Designing a minibinder against a PaREP1 domain protein

A protein surface that mixes acidic, basic and hydrophobic side chains poses a problem of matching: a binder has to cover the greasy parts without stranding charges away from water. Our target, a PaREP1 domain containing protein from Thermoproteaceae, offers such a surface to a minibinder of 69 residues. All structures and binding effects described here are computed predictions, and none is a laboratory measurement.

Target sequence: MELPVLAKPWRDLEKYRELRLREALAEAQLGLEFLEGGLVRNAAGKALQAWKAYLAYLAAGRREELRDVLPGSRRARAGGETAEVEEVDLVIALMPTSRMLQIAAALARLGVQDVVEPTALALQLHRYQYNGPDPEGFFSDISDDESAALLICTLMRRLVGDRDIYRRVCAGGSA

Starting binder: GIDYEKILNNPEFLIEFFEEKLGKKFKVDFKEDIKKVRKRPKFTDEEILAVLLSYFDVSISEFEEYYLQ

Predicted starting complex, target first:
Amino acid sequence: MELPVLAKPWRDLEKYRELRLREALAEAQLGLEFLEGGLVRNAAGKALQAWKAYLAYLAAGRREELRDVLPGSRRARAGGETAEVEEVDLVIALMPTSRMLQIAAALARLGVQDVVEPTALALQLHRYQYNGPDPEGFFSDISDDESAALLICTLMRRLVGDRDIYRRVCAGGSA
Amino acid sequence: GIDYEKILNNPEFLIEFFEEKLGKKFKVDFKEDIKKVRKRPKFTDEEILAVLLSYFDVSISEFEEYYLQ
Repeated sequence: MELPVLAKPWRDLEKYRELRLREALAEAQLGLEFLEGGLVRNAAGKALQAWKAYLAYLAAGRREELRDVLPGSRRARAGGETAEVEEVDLVIALMPTSRMLQIAAALARLGVQDVVEPTALALQLHRYQYNGPDPEGFFSDISDDESAALLICTLMRRLVGDRDIYRRVCAGGSA
Repeated sequence: GIDYEKILNNPEFLIEFFEEKLGKKFKVDFKEDIKKVRKRPKFTDEEILAVLLSYFDVSISEFEEYYLQ
């Protein structure tokens, strides 16, 4: 397993948090730019990336409490060295899509509000990115680009709803 | 830094690059996305790269970490 070298939770948790929040906002901005340009599937992918980074930001803020839910450690390679890294730090650093709902549920139990439903939405947008429109509903519950765009806007409002691009792309189309 | 022109002239490089870095296979077709984006030069080269990166679940920041190692 190869991890990015800069800013890891086990090296500098506060710096890691800062970088993940900045990443979340930057990816949300890109997602809305893609949506404005008609790249709906790509925008769905950026919406997932934005929310994943934001979830990692939230999780890093509750690292000690999440330790109880994610016990143990694993060997991981970082910067050419192999080290024993706690499971909680690996999950925060990687935030794999298969673990996002587990983490969102744990954060909700700790009192972090409004994280479970947006995480489920982000995962549906992830499926839309890969599968596109799915009228049969076999791989995605989002039937078309119009529906996907509304859901992208729903998710992105939580991150960048106060920005001019959000108002232009998501609010201006309604009236 | 990132050689945007080199990558955007041969975007299939990203498939090989990420198969090596992430240890999994990708089935990606960039042709229509690149055509659409280039006909509407609203996007910078960095933003076009971000379109391609969306297929790999990789943010621009994460790509810079892999690429500049």

Each trial edits the best design so far, called the template, and is judged against it. Residues belong to the binder unless marked as the target's. The first template is the starting binder, which has no reliable placement on the target.

Trial 1, V51->K + D57->E, is predicted to be damaging. It adds a positive charge to helix 4 and lengthens an acid in the following loop. Neither version docks convincingly, so contacts cannot explain the loss.

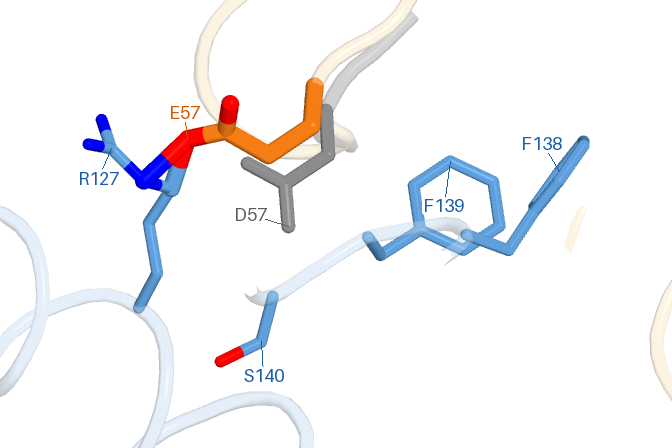
D57->E, with the old binder laid onto the new pose, shows the old side chain in gray, the new in orange, and target R127, F138, F139 and S140 in blue. In every panel, a dashed line is a polar contact in that particular model; some don't hold up in repeat predictions, and the text doesn't count them.

Trial 2, D33->M + V51->A + D57->M, is predicted to be highly advantageous and becomes the template. A defined pose appears, with A51 against target F34 and N42, and M33 in helix 3 grazing that same asparagine. M57 rests on target T97 and H126 while its backbone hydrogen bonds to target Q49 and K52. A small alanine may let helix 4 approach closely, but no edit is tested alone.

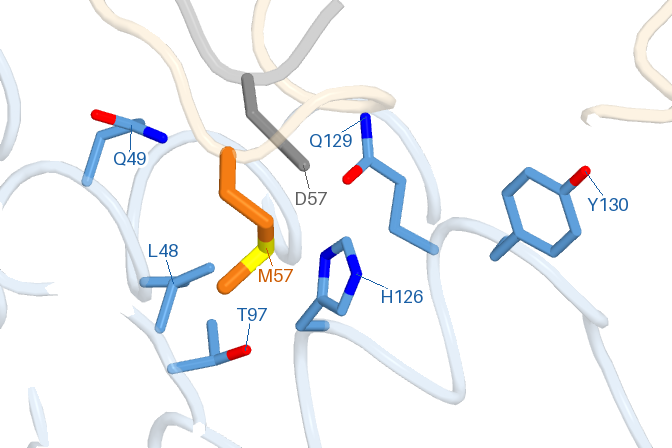
D57->M is shown among target Q49, T97, H126 and Y130.

In trial 3, E46->V + A51->R + S54->Y is predicted to be severely damaging. In the template, E46 skims the target's N terminus, and S54 lies against target G45 and hydrogen bonds to target K46. The variant has no dependable pose, perhaps because arginine and tyrosine overfill this close-fitting face of helix 4.

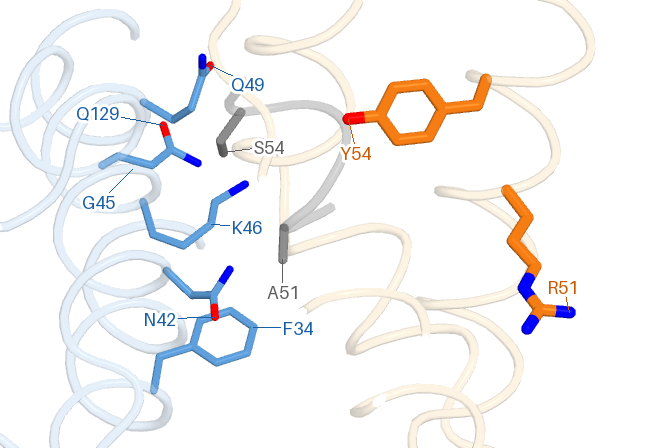
S54->Y and A51->R are laid onto the template's pose near target F34, N42, G45 and K46.

Trial 4, R40->L + I48->V + M57->D, is predicted to be advantageous and is carried forward. Loop residue 40 trades a hydrogen bond to the backbone of target G37 for simple packing, still touching target L39, while V48 makes no lasting contact. The restored D57 hydrogen bonds to target H126 and Y130, suggesting that this polar patch suits aspartate. Evidently the pose does not require M57.

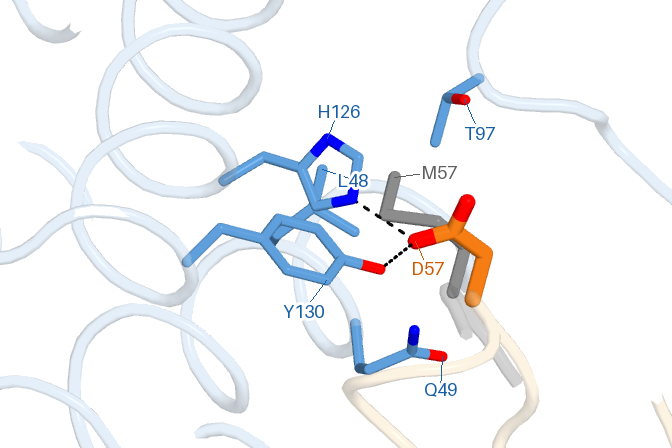
M57->D is shown with target Q49, T97, H126 and Y130.

For trial 5, K42->R + V58->I is predicted to be severely damaging. K42 forms a salt bridge with target E36, and V58 brushes target Q49 and K52. Both loop edits preserve chemical class, yet the placement becomes uncertain, so shape may matter at either position.

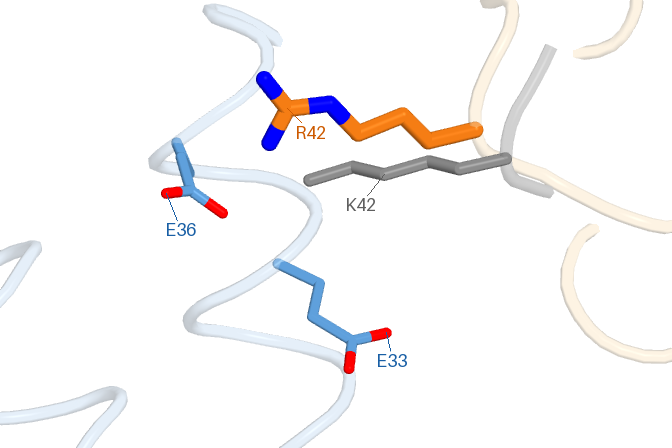
K42->R is laid onto the template's pose beside target E33 and E36.

Trial 6, E47->V + I60->L, is predicted to be advantageous and supplies the next template. E47 in helix 4 touches target L30 but sits near the like charge of target E33. Valine removes that charge and meets target L30 and F34, a plausible source of the gain. L60 in helix 5 touches target L3, as isoleucine does. Elsewhere, F26 gains contact with target Y130, and V37 with target F34.

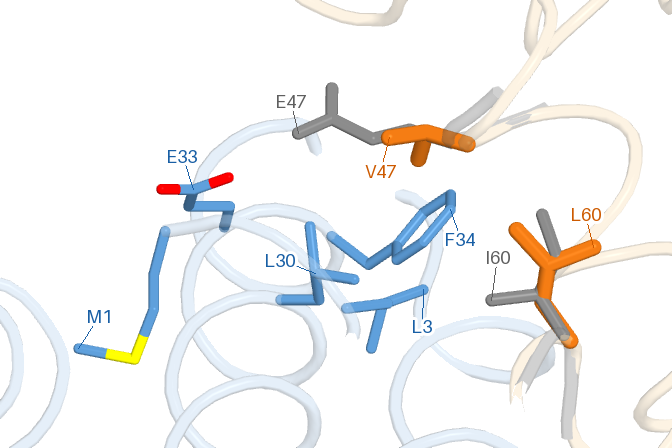
E47->V and I60->L appear with target L3, L30, E33 and F34.

Trial 7, S54->D + D57->R + V58->A, is predicted to be severely damaging. D54 forms a salt bridge with target K46, and A58 makes only glancing contacts. R57 leaves target T97 to pair with target E23 and E27, but also approaches the positive target K46. The pose shifts and other contacts disappear, a reminder that new salt bridges need not improve an interface.

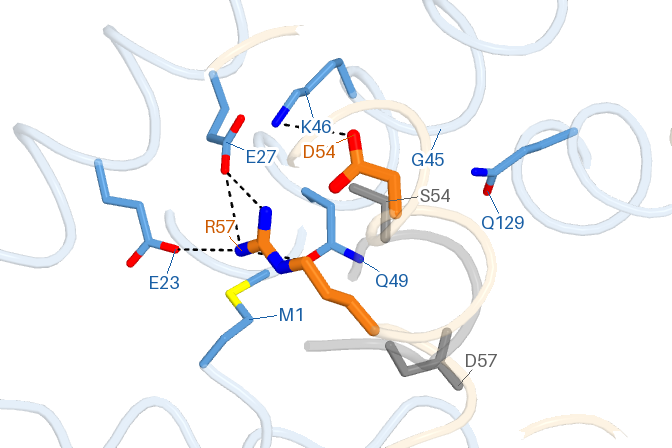
D57->R and S54->D appear with target E23, E27, K46 and Q49.

In trial 8, E19->K + K42->D is predicted to be strongly damaging, leaving no trustworthy pose. E19 in helix 2 has no stable target partner, whereas K42 engages target E33 and E36. Repulsion between D42 and those acids is the likelier cause.

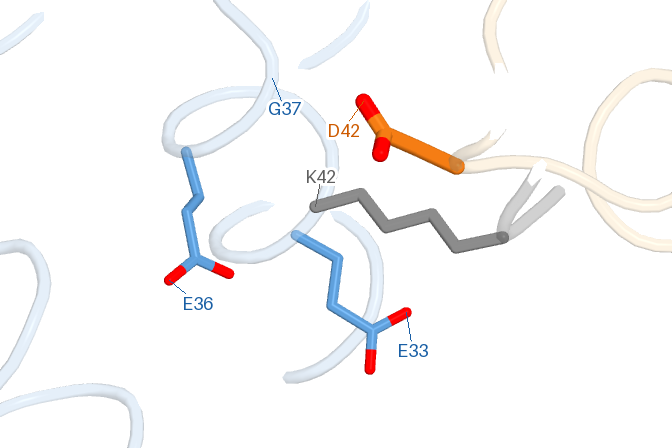
K42->D is laid onto the template's pose near target E33, E36 and G37.

Trial 9, Y55->M + D57->R, is also predicted to be strongly damaging. Y55 in helix 4 lies against target Q129 and Y130, and D57 hydrogen bonds to target T97. Losing the ring, reversing the charge, or both may explain why docking becomes unreliable.

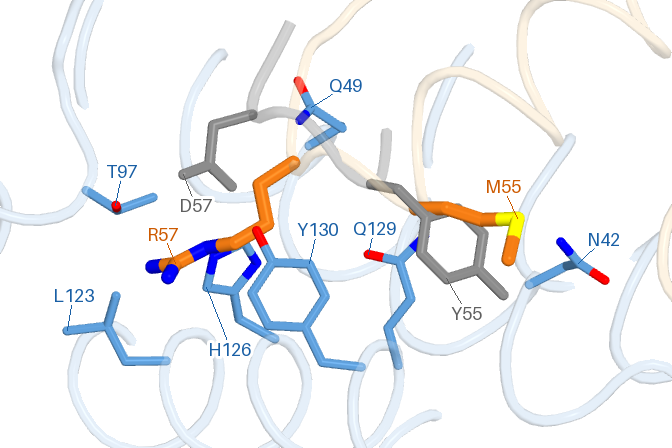
D57->R and Y55->M are laid onto the template's pose by target T97, H126, Q129 and Y130.

Trial 10, V47->Y + Y55->Q, is predicted to be damaging. Y47 gains a hydrogen bond to target E33 but leaves target F34. Q55 keeps its backbone hydrogen bond to target Y130 but loses the tyrosine's packing. The added polar contact seems not to repay these losses.

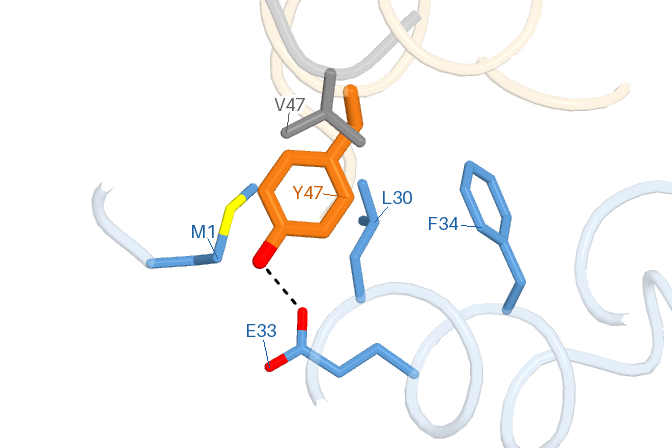
V47->Y is shown with target M1, L30, E33 and F34.

For trial 11, F26->M + L68->W is predicted to be severely damaging. Both sit in loops, F26 against target Y130 and L68 just reaching target G79 and G80. The variant cannot be placed with confidence, possibly through a lost aromatic contact or excess bulk near the binder's C terminus.

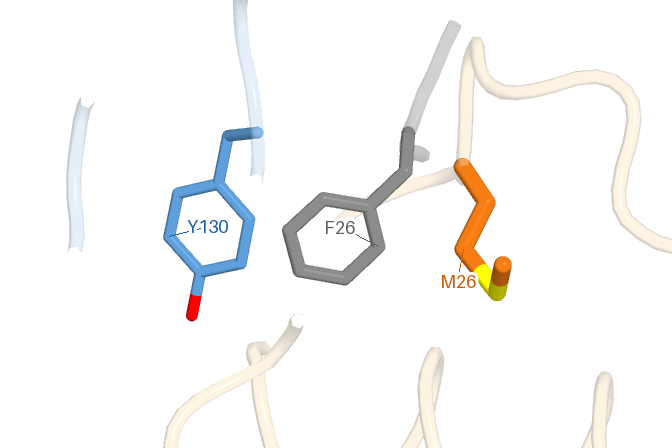
F26->M is laid onto the template's pose beside target Y130.

Trial 12, A51->D + Y55->W, is predicted to be tolerated, with essentially no change, so the template stays. D51 remains against target F34 and hydrogen bonds to target N42. W55 reproduces tyrosine's contacts with target Q129 and Y130, suggesting that an aromatic ring matters more here than a hydroxyl.

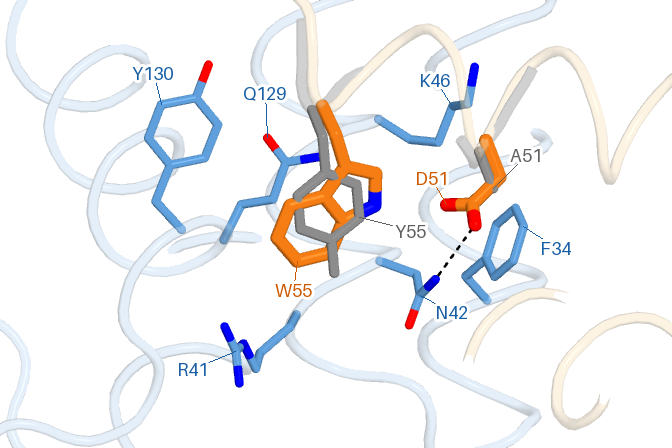
Y55->W and A51->D appear with target F34, N42, Q129 and Y130.

Trial 13, K24->R + F43->Y + D57->N, is predicted to be damaging. Residue 24 still only grazes target Y130, and N57 hydrogen bonds to target Q49 in place of target T97. Loop residue F43 lies against target E33 and F34, but Y43 holds neither, which may account for part of the loss.

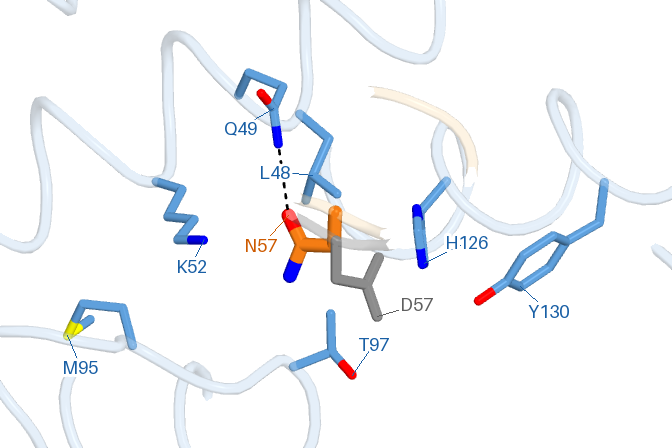
D57->N is shown among target Q49, K52, T97 and H126.

In trial 14, K42->R + L68->R is predicted to be severely damaging, and the pose becomes uncertain. Arginine may be unable to copy lysine's combined reach to the backbone of target E33 and the side chain of target E36, although the new charge at 68 could also contribute.

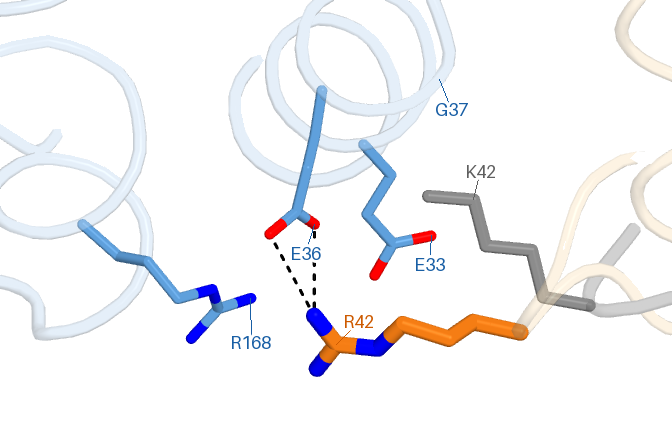
K42->R appears with target E33, E36, G37 and R168.

Trial 15, K24->L + F43->M + S61->P, is predicted to be strongly damaging, with no settled placement. S61 in helix 5 hydrogen bonds to the backbone of target P4 and touches target L6 and E23. Proline cannot donate a hydrogen bond, but its effect is entangled with the loss of the F43 ring and the K24 charge.

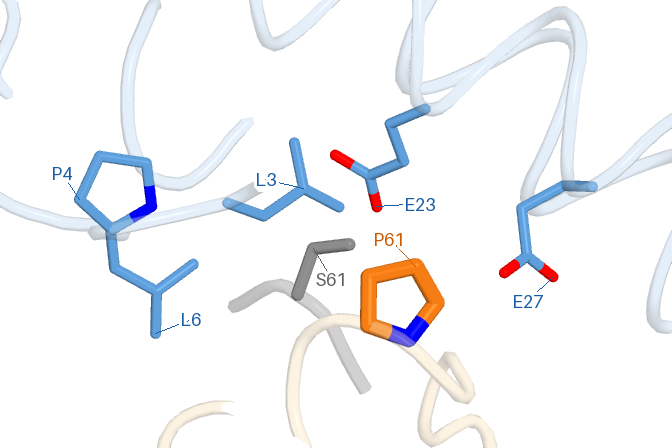
S61->P is shown with target P4, L6 and E23.

Trial 16, V37->I + F43->Y, is predicted to be damaging. I37 in helix 3 keeps contact with target F34 but loses target L39, Y43 again disengages, and K42 loses its salt bridge. Even small additions appear to unsettle this region.

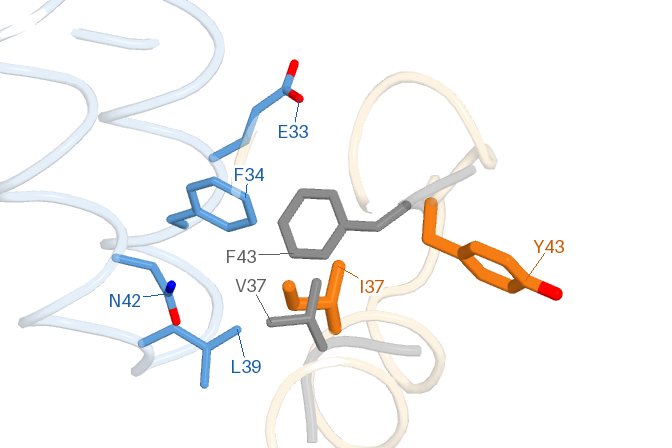
V37->I and F43->Y appear with target E33, F34 and L39.

For trial 17, F43->I + S54->D + Y55->Q is predicted to be severely damaging. The edits remove the rings that meet target F34 and Y130 and put a charge where serine fits against target G45. No reliable pose remains to show which matters most.

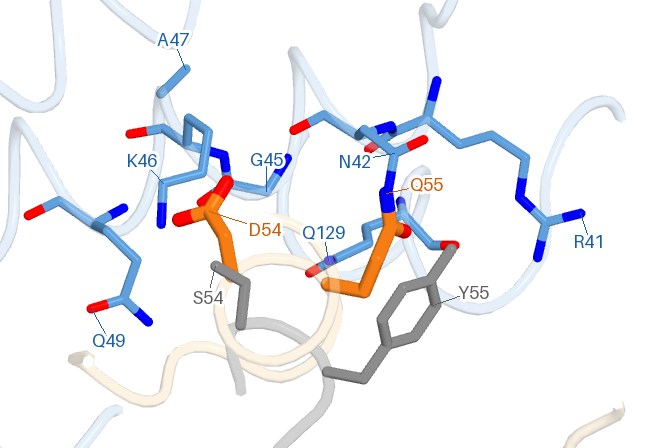
S54->D and Y55->Q are laid onto the template's pose near target G45, K46 and Q129.

Trial 18, A50->L + Y55->M + L68->I, is predicted to be strongly damaging, again without convincing docking. The backbone of A50 in helix 4 hydrogen bonds to target K46, so leucine may crowd a close approach. Losing the Y55 ring or reshaping the peripheral L68 could matter too.

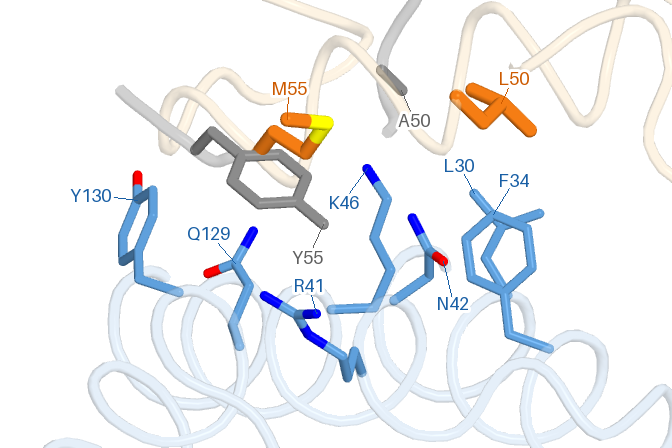
Y55->M and A50->L appear with target L30, F34, K46 and Y130.

The best design is therefore the template from trial 6, which is predicted to bind far better than the start and has a well-defined modelled interface. It carries D33->M + R40->L + E47->V + I48->V + V51->A + I60->L.

Final binder: GIDYEKILNNPEFLIEFFEEKLGKKFKVDFKEMIKKVRKLPKFTDEVVLAALLSYFDVSLSEFEEYYLQ

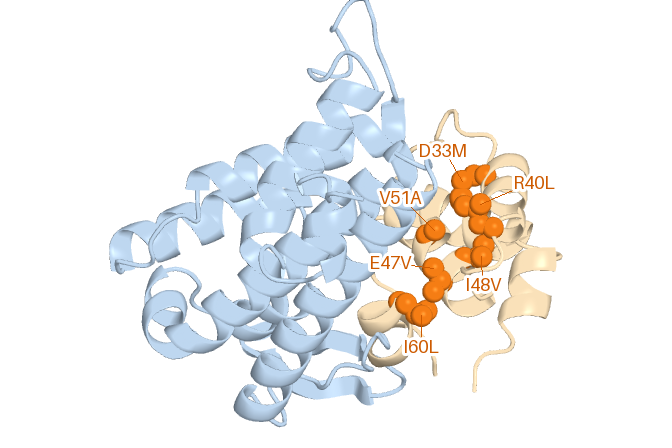
The final complex shows the target in pale blue and the binder in pale orange, with side chains that differ from the start as orange spheres.

The predictions favor a binder that covers target L30, F34 and L39 with nonpolar side chains: valine at 37 and 47, leucine at 40 and phenylalanine at 43. They favor small residues at 50, 51 and 54, where helix 4 approaches the target, and aromatic rings at 26 and 55 against target Y130. The preferred polar contacts join K42 to target E33 and E36, S54 to target K46, and D57 to target T97. Helix 5 extends the interface through S61, the salt bridges of E62 and E65, and the broadly packed Y66, though the last three are never varied.

Because edits always come in groups, the cautions are inferences. The predictions disfavor long positive side chains at 51 or 57, an acid at 42, 47 or 54, added bulk at 50 or 54, a nonaromatic residue at 55, and the replacements tried for K42, F43, V58 and L68.